Designing a minibinder against a bacterial thioredoxin-like fold domain-containing protein

Target sequence: MNIKILGTGCARCHQLEKTAREAAKELGVDATVEEVKDFNKILAYNVLTTPGLVVNEQVVSSGKSLTKAEVTQLIINALDKEEHKKSS

Starting binder: NEEEDREFRRFIRGLSERELIKLIRKNERRAERVAELAREALRRILAGEDVDEAAEQLAFHVAMHAFLKRQIELLEEELARKRAAQ

Predicted starting complex, target first:
């Protein structure tokens, strides 16, 4: 699983990154977490506001303050997609 | 930065006139939306609503707007070159 935080290093971007790392750890998920600061790359996701949250190359949130519960659910949804794809 | 501009110029050099026009339109729409988001962030700052968050949003949208305007300039320059070569 890969997780990307879209933004230019603002406080809310750092908080979202921290929250995503904590949620993945608590779920026992082996996830890579990185920041994306390059405007070309951010615009390639069609995101115009920060912070953006991308899981397995799908934008799942942008411009919102997410709780840990919300981030955890988004990671669970991505895990479910991975398992359903494999069982097909 | 100048390396990103050089890479962008190489990329757009390979686009047709129709593709250049479509990308100019897309970036113009993005710049308009980003300007609206910047104005909303400024309104929130002036109203004292979530000032720290609004200030971060304003800074981001101002920087993205400037970036989009630069891309539009490069695209229009390439479109003009392509039309002159016809």
């Amino acid at each position: 699983m890969n997780i990307k935080i879209l933004g230019t290093g603002c406080a809310r971007c750092h908080q979202l990154e921290k929250t995503a790392r904590e949620a993945a750890k608590e779920l026992g998920v082996d996830a890579t977490v990185e920041e994306v600061k390059d405007f070309n790359k951010i615009l390639a996701y069609n995101v115009l506001t920060t912070p953006g949250l991308v899981v397995n190359e799908q934008v799942v949130s942008s411009g919102k303050s997410l709780t840990k519960a919300e981030v955890t659910q988004l990671i669970i949804n991505a895990l479910d997609k991975e398992e359903h794809k494999k069982s097909s | 930065n100048e390396e990103e501009d050089r890479e962008f110029r190489r990329f757009i050099r390979g686009l047709s006139e129709r593709e250049l026009i479509k990308l100019i339109r897309k970036n113009e729409r993005r710049a308009e939306r980003v300007a609206e988001l910047a104005r909303e962030a400024l309104r929130r700052i002036l109203a004292g609503e979530d000032v720290d968050e609004a200030a971060e949003q304003l800074a981001f949208h101002v920087a993205m707007h400037a970036f989009l305007k630069r891309q539009i300039e490069l695209l229009e320059e390439e479109l003009a070159r392509k039309r002159a070569a016809q």

All structures here are computed, and every effect on binding is a prediction that no experiment has tested.

1. Swapping the binder's arginine 30 to lysine and methionine 64 to alanine is predicted to diminish binding sharply. Arg30 hydrogen-bonds to the target's Asn46 and Leu43 backbone, while Met64 rests against its Phe39, Leu43 and Leu48. The variant cannot be placed reliably on the target, and either swap could be responsible. The starting design remains the template for further swaps.

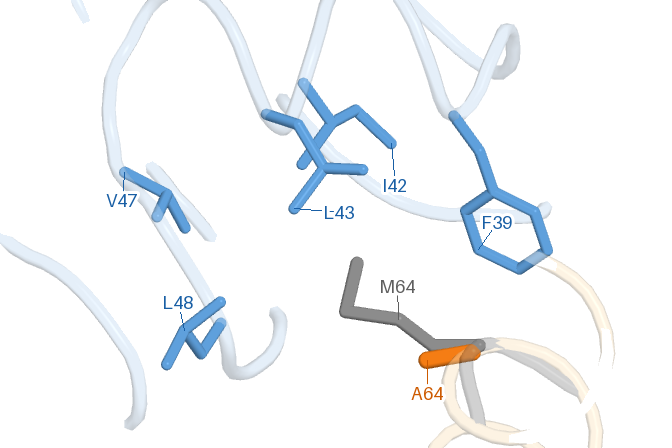
Methionine 64 to alanine, overlaid on the earlier design's pose near Phe39, Leu43 and Leu48, with the old side chain gray, the new one orange and target residues blue. Throughout, dashed lines are the polar contacts of just the one model drawn; the description keeps to bonds found in a majority of the models.

2. Changing glutamate 53 to glutamine leaves predicted binding about the same, so the template stands. Glu53 lies against the target's Arg12, whereas glutamine only grazes Arg12, Gly63 and Ser65. A negative charge seems dispensable here.

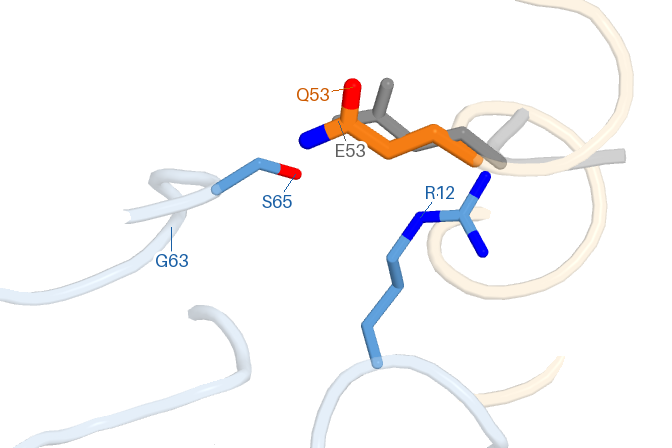
Glutamate 53 to glutamine, with target Arg12, Gly63 and Ser65.

3. With glutamate 56 to leucine, the design is predicted to bind more weakly, and we keep the template. Glu56 sits against the target's Cys10 and Arg12 and forms a salt bridge with the latter. Leucine retains only the Cys10 contact, suggesting that the charge pair matters.

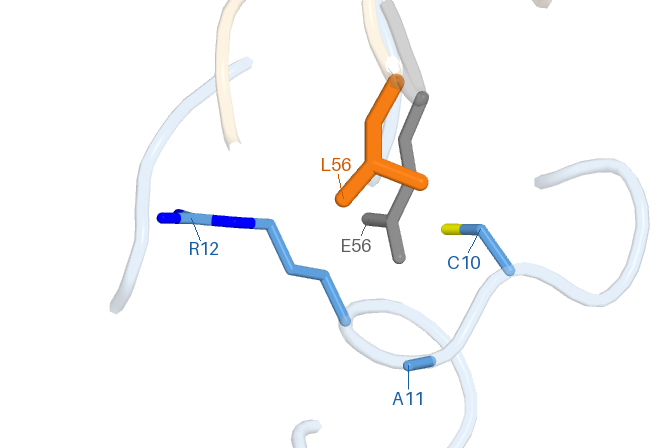
Glutamate 56 to leucine, with target Cys10, Ala11 and Arg12.

4. Lysine 26 to arginine is predicted to boost binding, and this variant becomes the template. Lys26, on the binder's second helix, just brushes the target's Asn46, and arginine makes no lasting contact with the target. The contacts do not explain the gain.

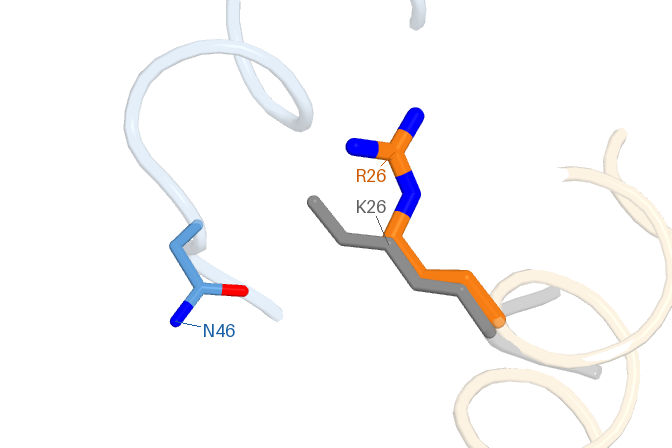
Lysine 26 to arginine, with target Asn46.

5. Swapping glutamate 53 to aspartate has no appreciable effect on predicted binding and is not adopted. The shorter acid stays against the target's Arg12 and adds a salt bridge to it, while binder Glu56 gains a hydrogen bond to the target's Ala11 backbone. Since Glu56 already pairs with Arg12, the extra bridge may add little.

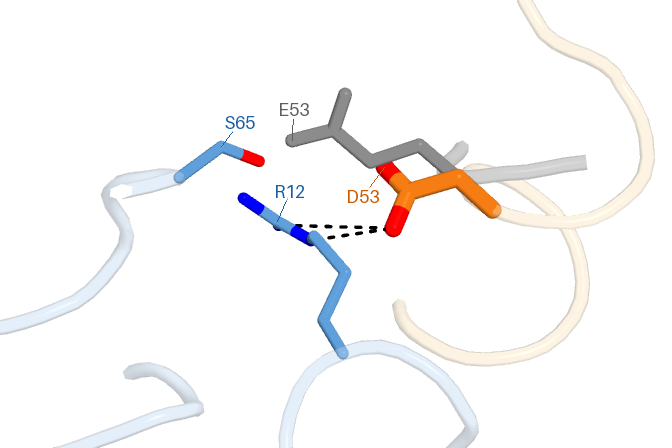
Glutamate 53 to aspartate, with target Arg12 and Ser65.

6. Valine 34 to isoleucine gives a poorer predicted binder, so valine stays. Both side chains touch the target's Leu48, but with isoleucine the binder's Met64 loses Leu48 and its Leu37 loses target Thr49. The extra carbon may disturb a close fit around this target loop.

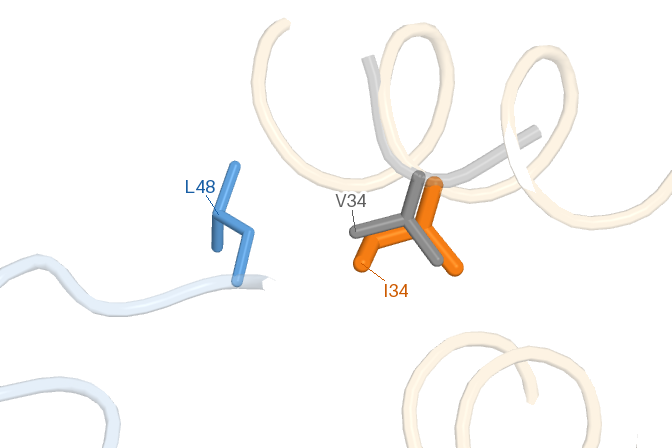
Valine 34 to isoleucine, with target Leu48.

7. Changing phenylalanine 60 to tyrosine is predicted to diminish binding, and the template holds. Either ring, projecting from the binder's third helix, lies against the target's Thr8, Phe39, Thr49 and Thr50, and binder Glu53 even gains a salt bridge to target Arg12. The contacts show no obvious penalty, though a hydroxyl may be costly to bury here.

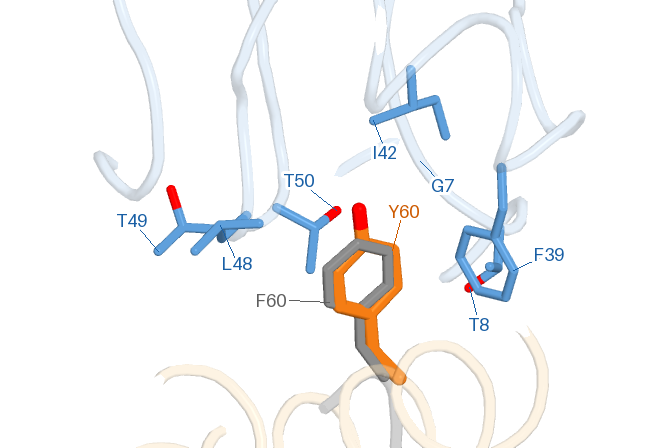
Phenylalanine 60 to tyrosine, with target Thr8, Phe39, Thr49 and Thr50.

8. With phenylalanine 60 to glutamate, the design is predicted to bind far more weakly and is set aside. Glutamate hydrogen-bonds to the target's Thr8 and Thr50 but gives up the ring's packing. The binder's Gln57 and His61 also lose their hydrogen bonds to the backbone of target Thr50 and Leu48, respectively. Despite its threonines, this site appears to favor a nonpolar occupant.

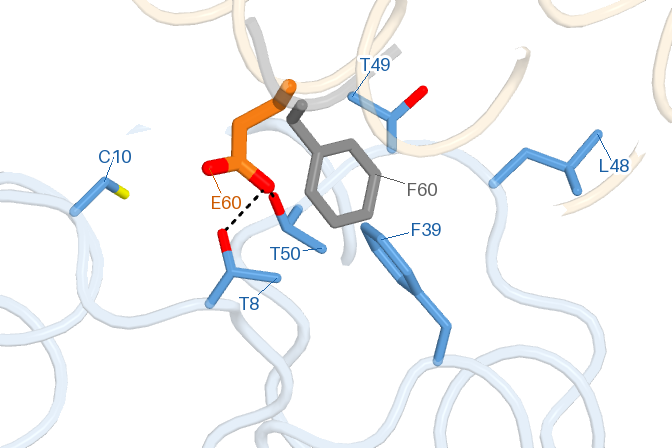
Phenylalanine 60 to glutamate, with target Thr8, Phe39, Thr49 and Thr50.

9. Phenylalanine 67 to lysine makes a much poorer predicted binder, and we drop it. The ring covers Phe39, Asn40 and Leu43 on a target helix, while lysine reaches only Asn40. Nearby, binder Gln71 loses its hydrogen bond to Asn40, and binder Met64 loses target Leu48. A flexible, charged chain is probably a poor cover for this hydrophobic surface.

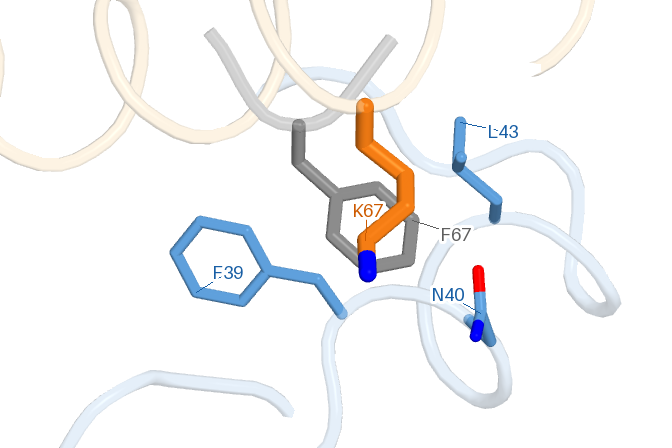
Phenylalanine 67 to lysine, with target Phe39, Asn40 and Leu43.

10. Glutamate 56 to leucine, now on the template carrying Arg26, is again predicted to diminish binding and is not kept. Leucine gives up the salt bridge to the target's Arg12 and only skims Cys10 and Ala11. Binder Glu53 pairs with Arg12 instead, apparently without making up the loss.

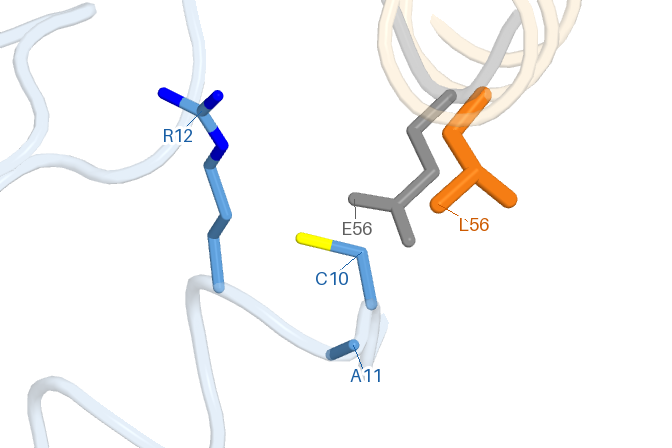
Glutamate 56 to leucine, with target Cys10, Ala11 and Arg12.

11. Combining glutamate 40 to arginine with leucine 46 to alanine leaves predicted binding essentially unchanged, and neither swap is carried forward. These positions on the binder's second helix make no sustained target contact before or after. Elsewhere, the target's Thr49 gains a hydrogen bond from binder His61 and loses contact with binder Leu37.

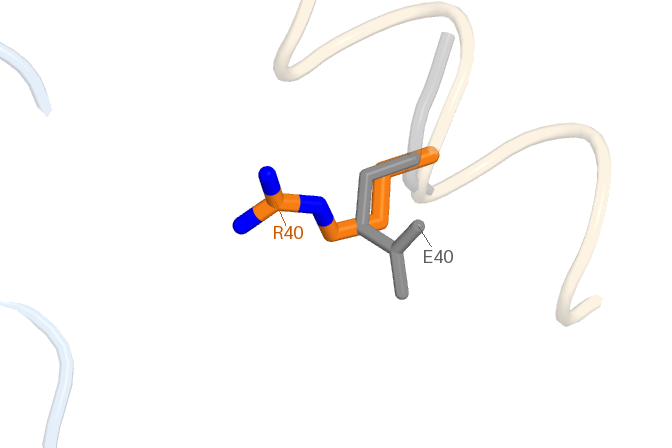
Glutamate 40 to arginine, with no target residue near enough to draw.

12. Together, glutamate 53 to glutamine and phenylalanine 60 to asparagine are predicted to diminish binding greatly, so the template stays. Gln53 still lies against the target's Arg12. Asn60 behaves like the glutamate in step 8, trading packing for hydrogen bonds to target Thr8 and Thr50, and the backbone bonds made by binder Gln57 and His61 vanish again. Because Gln53 alone was neutral on the earlier template, losing the ring is the likely cause.

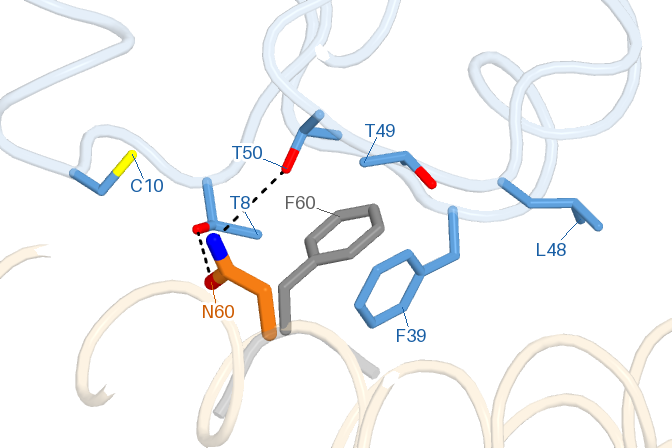
Phenylalanine 60 to asparagine, with target Thr8, Phe39, Thr49 and Thr50.

13. A design with valine 34 to alanine and glutamine 57 to asparagine is predicted to bind more weakly and is passed over. Alanine no longer reaches the target's Leu48, and Asn57 hydrogen-bonds to target Arg12 in place of the Thr50 backbone. The binder's Leu37, His61 and Met64 also lose contacts with the Leu48 loop. A looser hold on that loop may explain the result, but the two swaps cannot be separated.

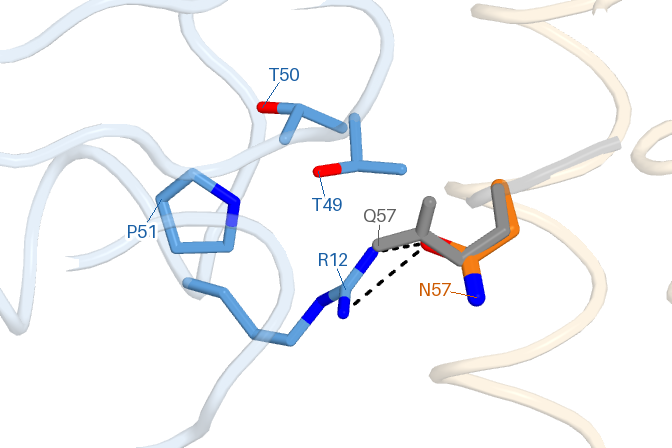
Glutamine 57 to asparagine, with target Arg12, Thr49 and Thr50.

14. Histidine 61 to glutamate makes little difference to predicted binding, and the template is unchanged. The hydrogen bond to the target's Leu48 backbone gives way to glancing contact with Leu48 and Thr49. Binder Gln57 also loses its bond to target Thr50, while binder Leu37 gains contact with Leu48. Those two backbone bonds thus seem expendable.

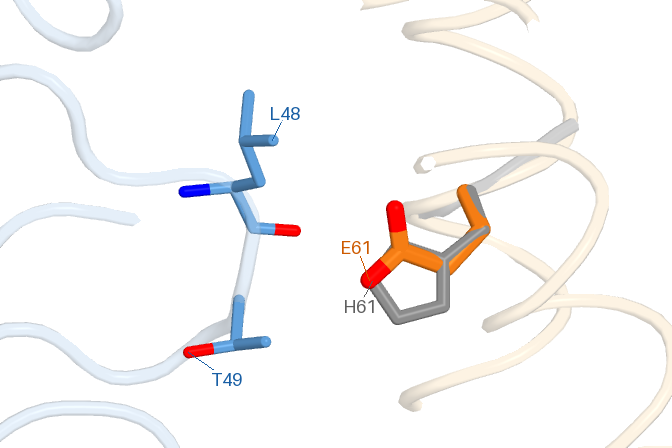
Histidine 61 to glutamate, with target Leu48 and Thr49.

15. Swapping leucine 68 to glycine produces a far poorer predicted binder, which we discard. Leu68 only grazes the target's Leu43, and glycine loses even that. More tellingly, binder Arg30 loses its hydrogen bonds to target Leu43 and Asn46, and binder Val34 leaves target Leu48. Glycine favors helices poorly, and removing the leucine may also unsettle the way the binder's second and third helices fit together.

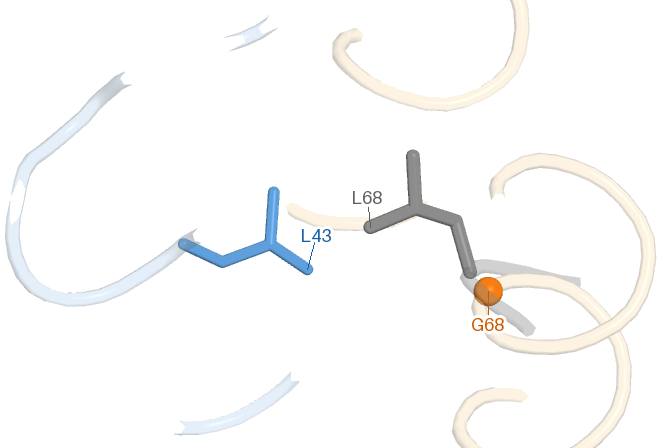
Leucine 68 to glycine, with target Leu43.

16. With glutamate 56 to methionine, the design is predicted to bind more weakly, so glutamate remains. Methionine touches the target's Cys10 but loses Arg12, which again pairs with binder Glu53. As with leucine, a hydrophobic side chain seems unable to replace the acid here.

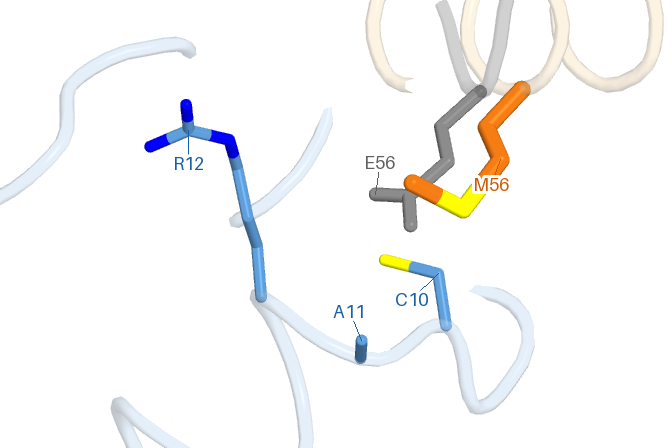
Glutamate 56 to methionine, with target Cys10, Ala11 and Arg12.

17. Phenylalanine 67 to serine is predicted to diminish binding severely and is left behind. Serine still touches the target's Phe39 but loses Asn40 and Leu43, and new polar contacts from binder Glu53 and Gln57 do not compensate. Serine and lysine both lose Leu43, which suggests that the ring's broad nonpolar face is what counts.

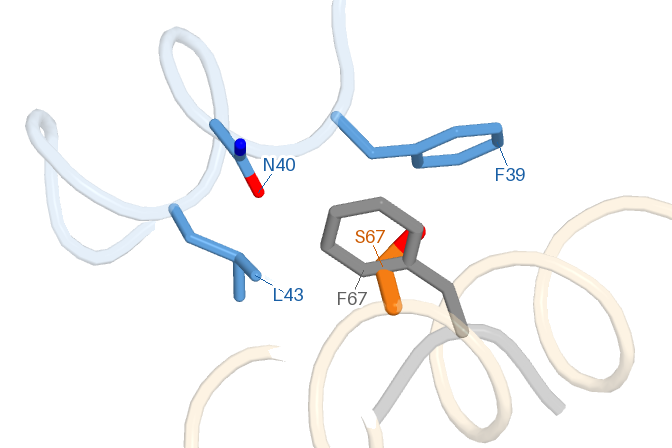
Phenylalanine 67 to serine, with target Phe39, Asn40 and Leu43.

18. Pairing glutamine 57 to aspartate with histidine 61 to serine is predicted to boost binding, and both swaps enter the template. Asp57 trades the bond to the target's Thr50 backbone for a salt bridge with Arg12, while Ser61 has no persistent target contact. The binder's Glu53 backbone now hydrogen-bonds to Arg12, its Glu56 bonds to the target's Ala11 backbone, and its Leu37 gains Leu48 as Met64 loses it. The richer network around Arg12 may help, but neither swap is tested alone.

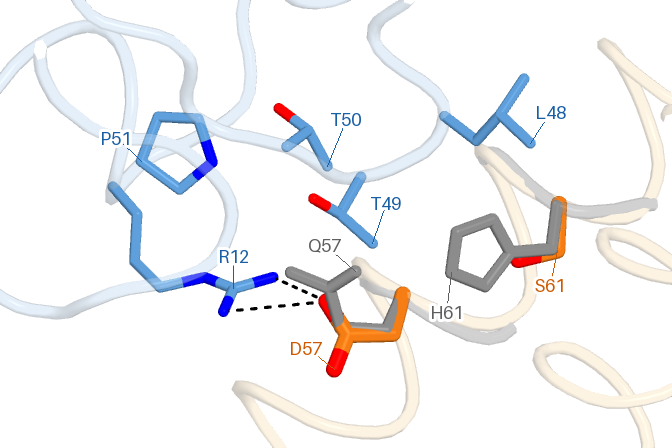
Glutamine 57 to aspartate and histidine 61 to serine, with target Arg12, Leu48, Thr49 and Thr50.

The best design overall comes from step 18. It carries Arg26, Asp57 and Ser61, has a confidently modeled interface, and is predicted to bind more tightly than the starting design.

Final binder: NEEEDREFRRFIRGLSERELIKLIRRNERRAERVAELAREALRRILAGEDVDEAAEDLAFSVAMHAFLKRQIELLEEELARKRAAQ

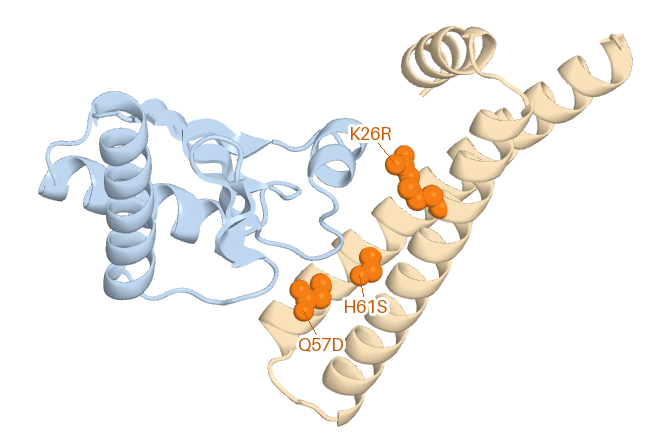
The final complex, with the target pale blue, the binder pale orange and the side chains that differ from the start as orange spheres.

The predictions favor a nonpolar core on the binder's third helix, with Phe60 against the target's Thr8, Phe39 and loop from Leu48 to Thr50, and Phe67 over Phe39, Asn40 and Leu43. Binder Met64 and Leu68 add to the cover on Leu43. On the second helix, Val34 and Leu37 hold the target's Leu48 loop, and Arg30 bonds to Leu43 and Asn46, although Arg30 and Met64 are only tested together.

At the polar edge, the target's Arg12 favors an acid at binder position 56. Asp57 with Ser61 is also favored, as is Arg26 for reasons the contacts do not reveal, while positions 53 and 61 tolerate the polar alternatives tried. The models argue against polar replacements for either phenylalanine, even tyrosine at 60, and against hydrophobic residues at 56, extra bulk at 34 and glycine at 68.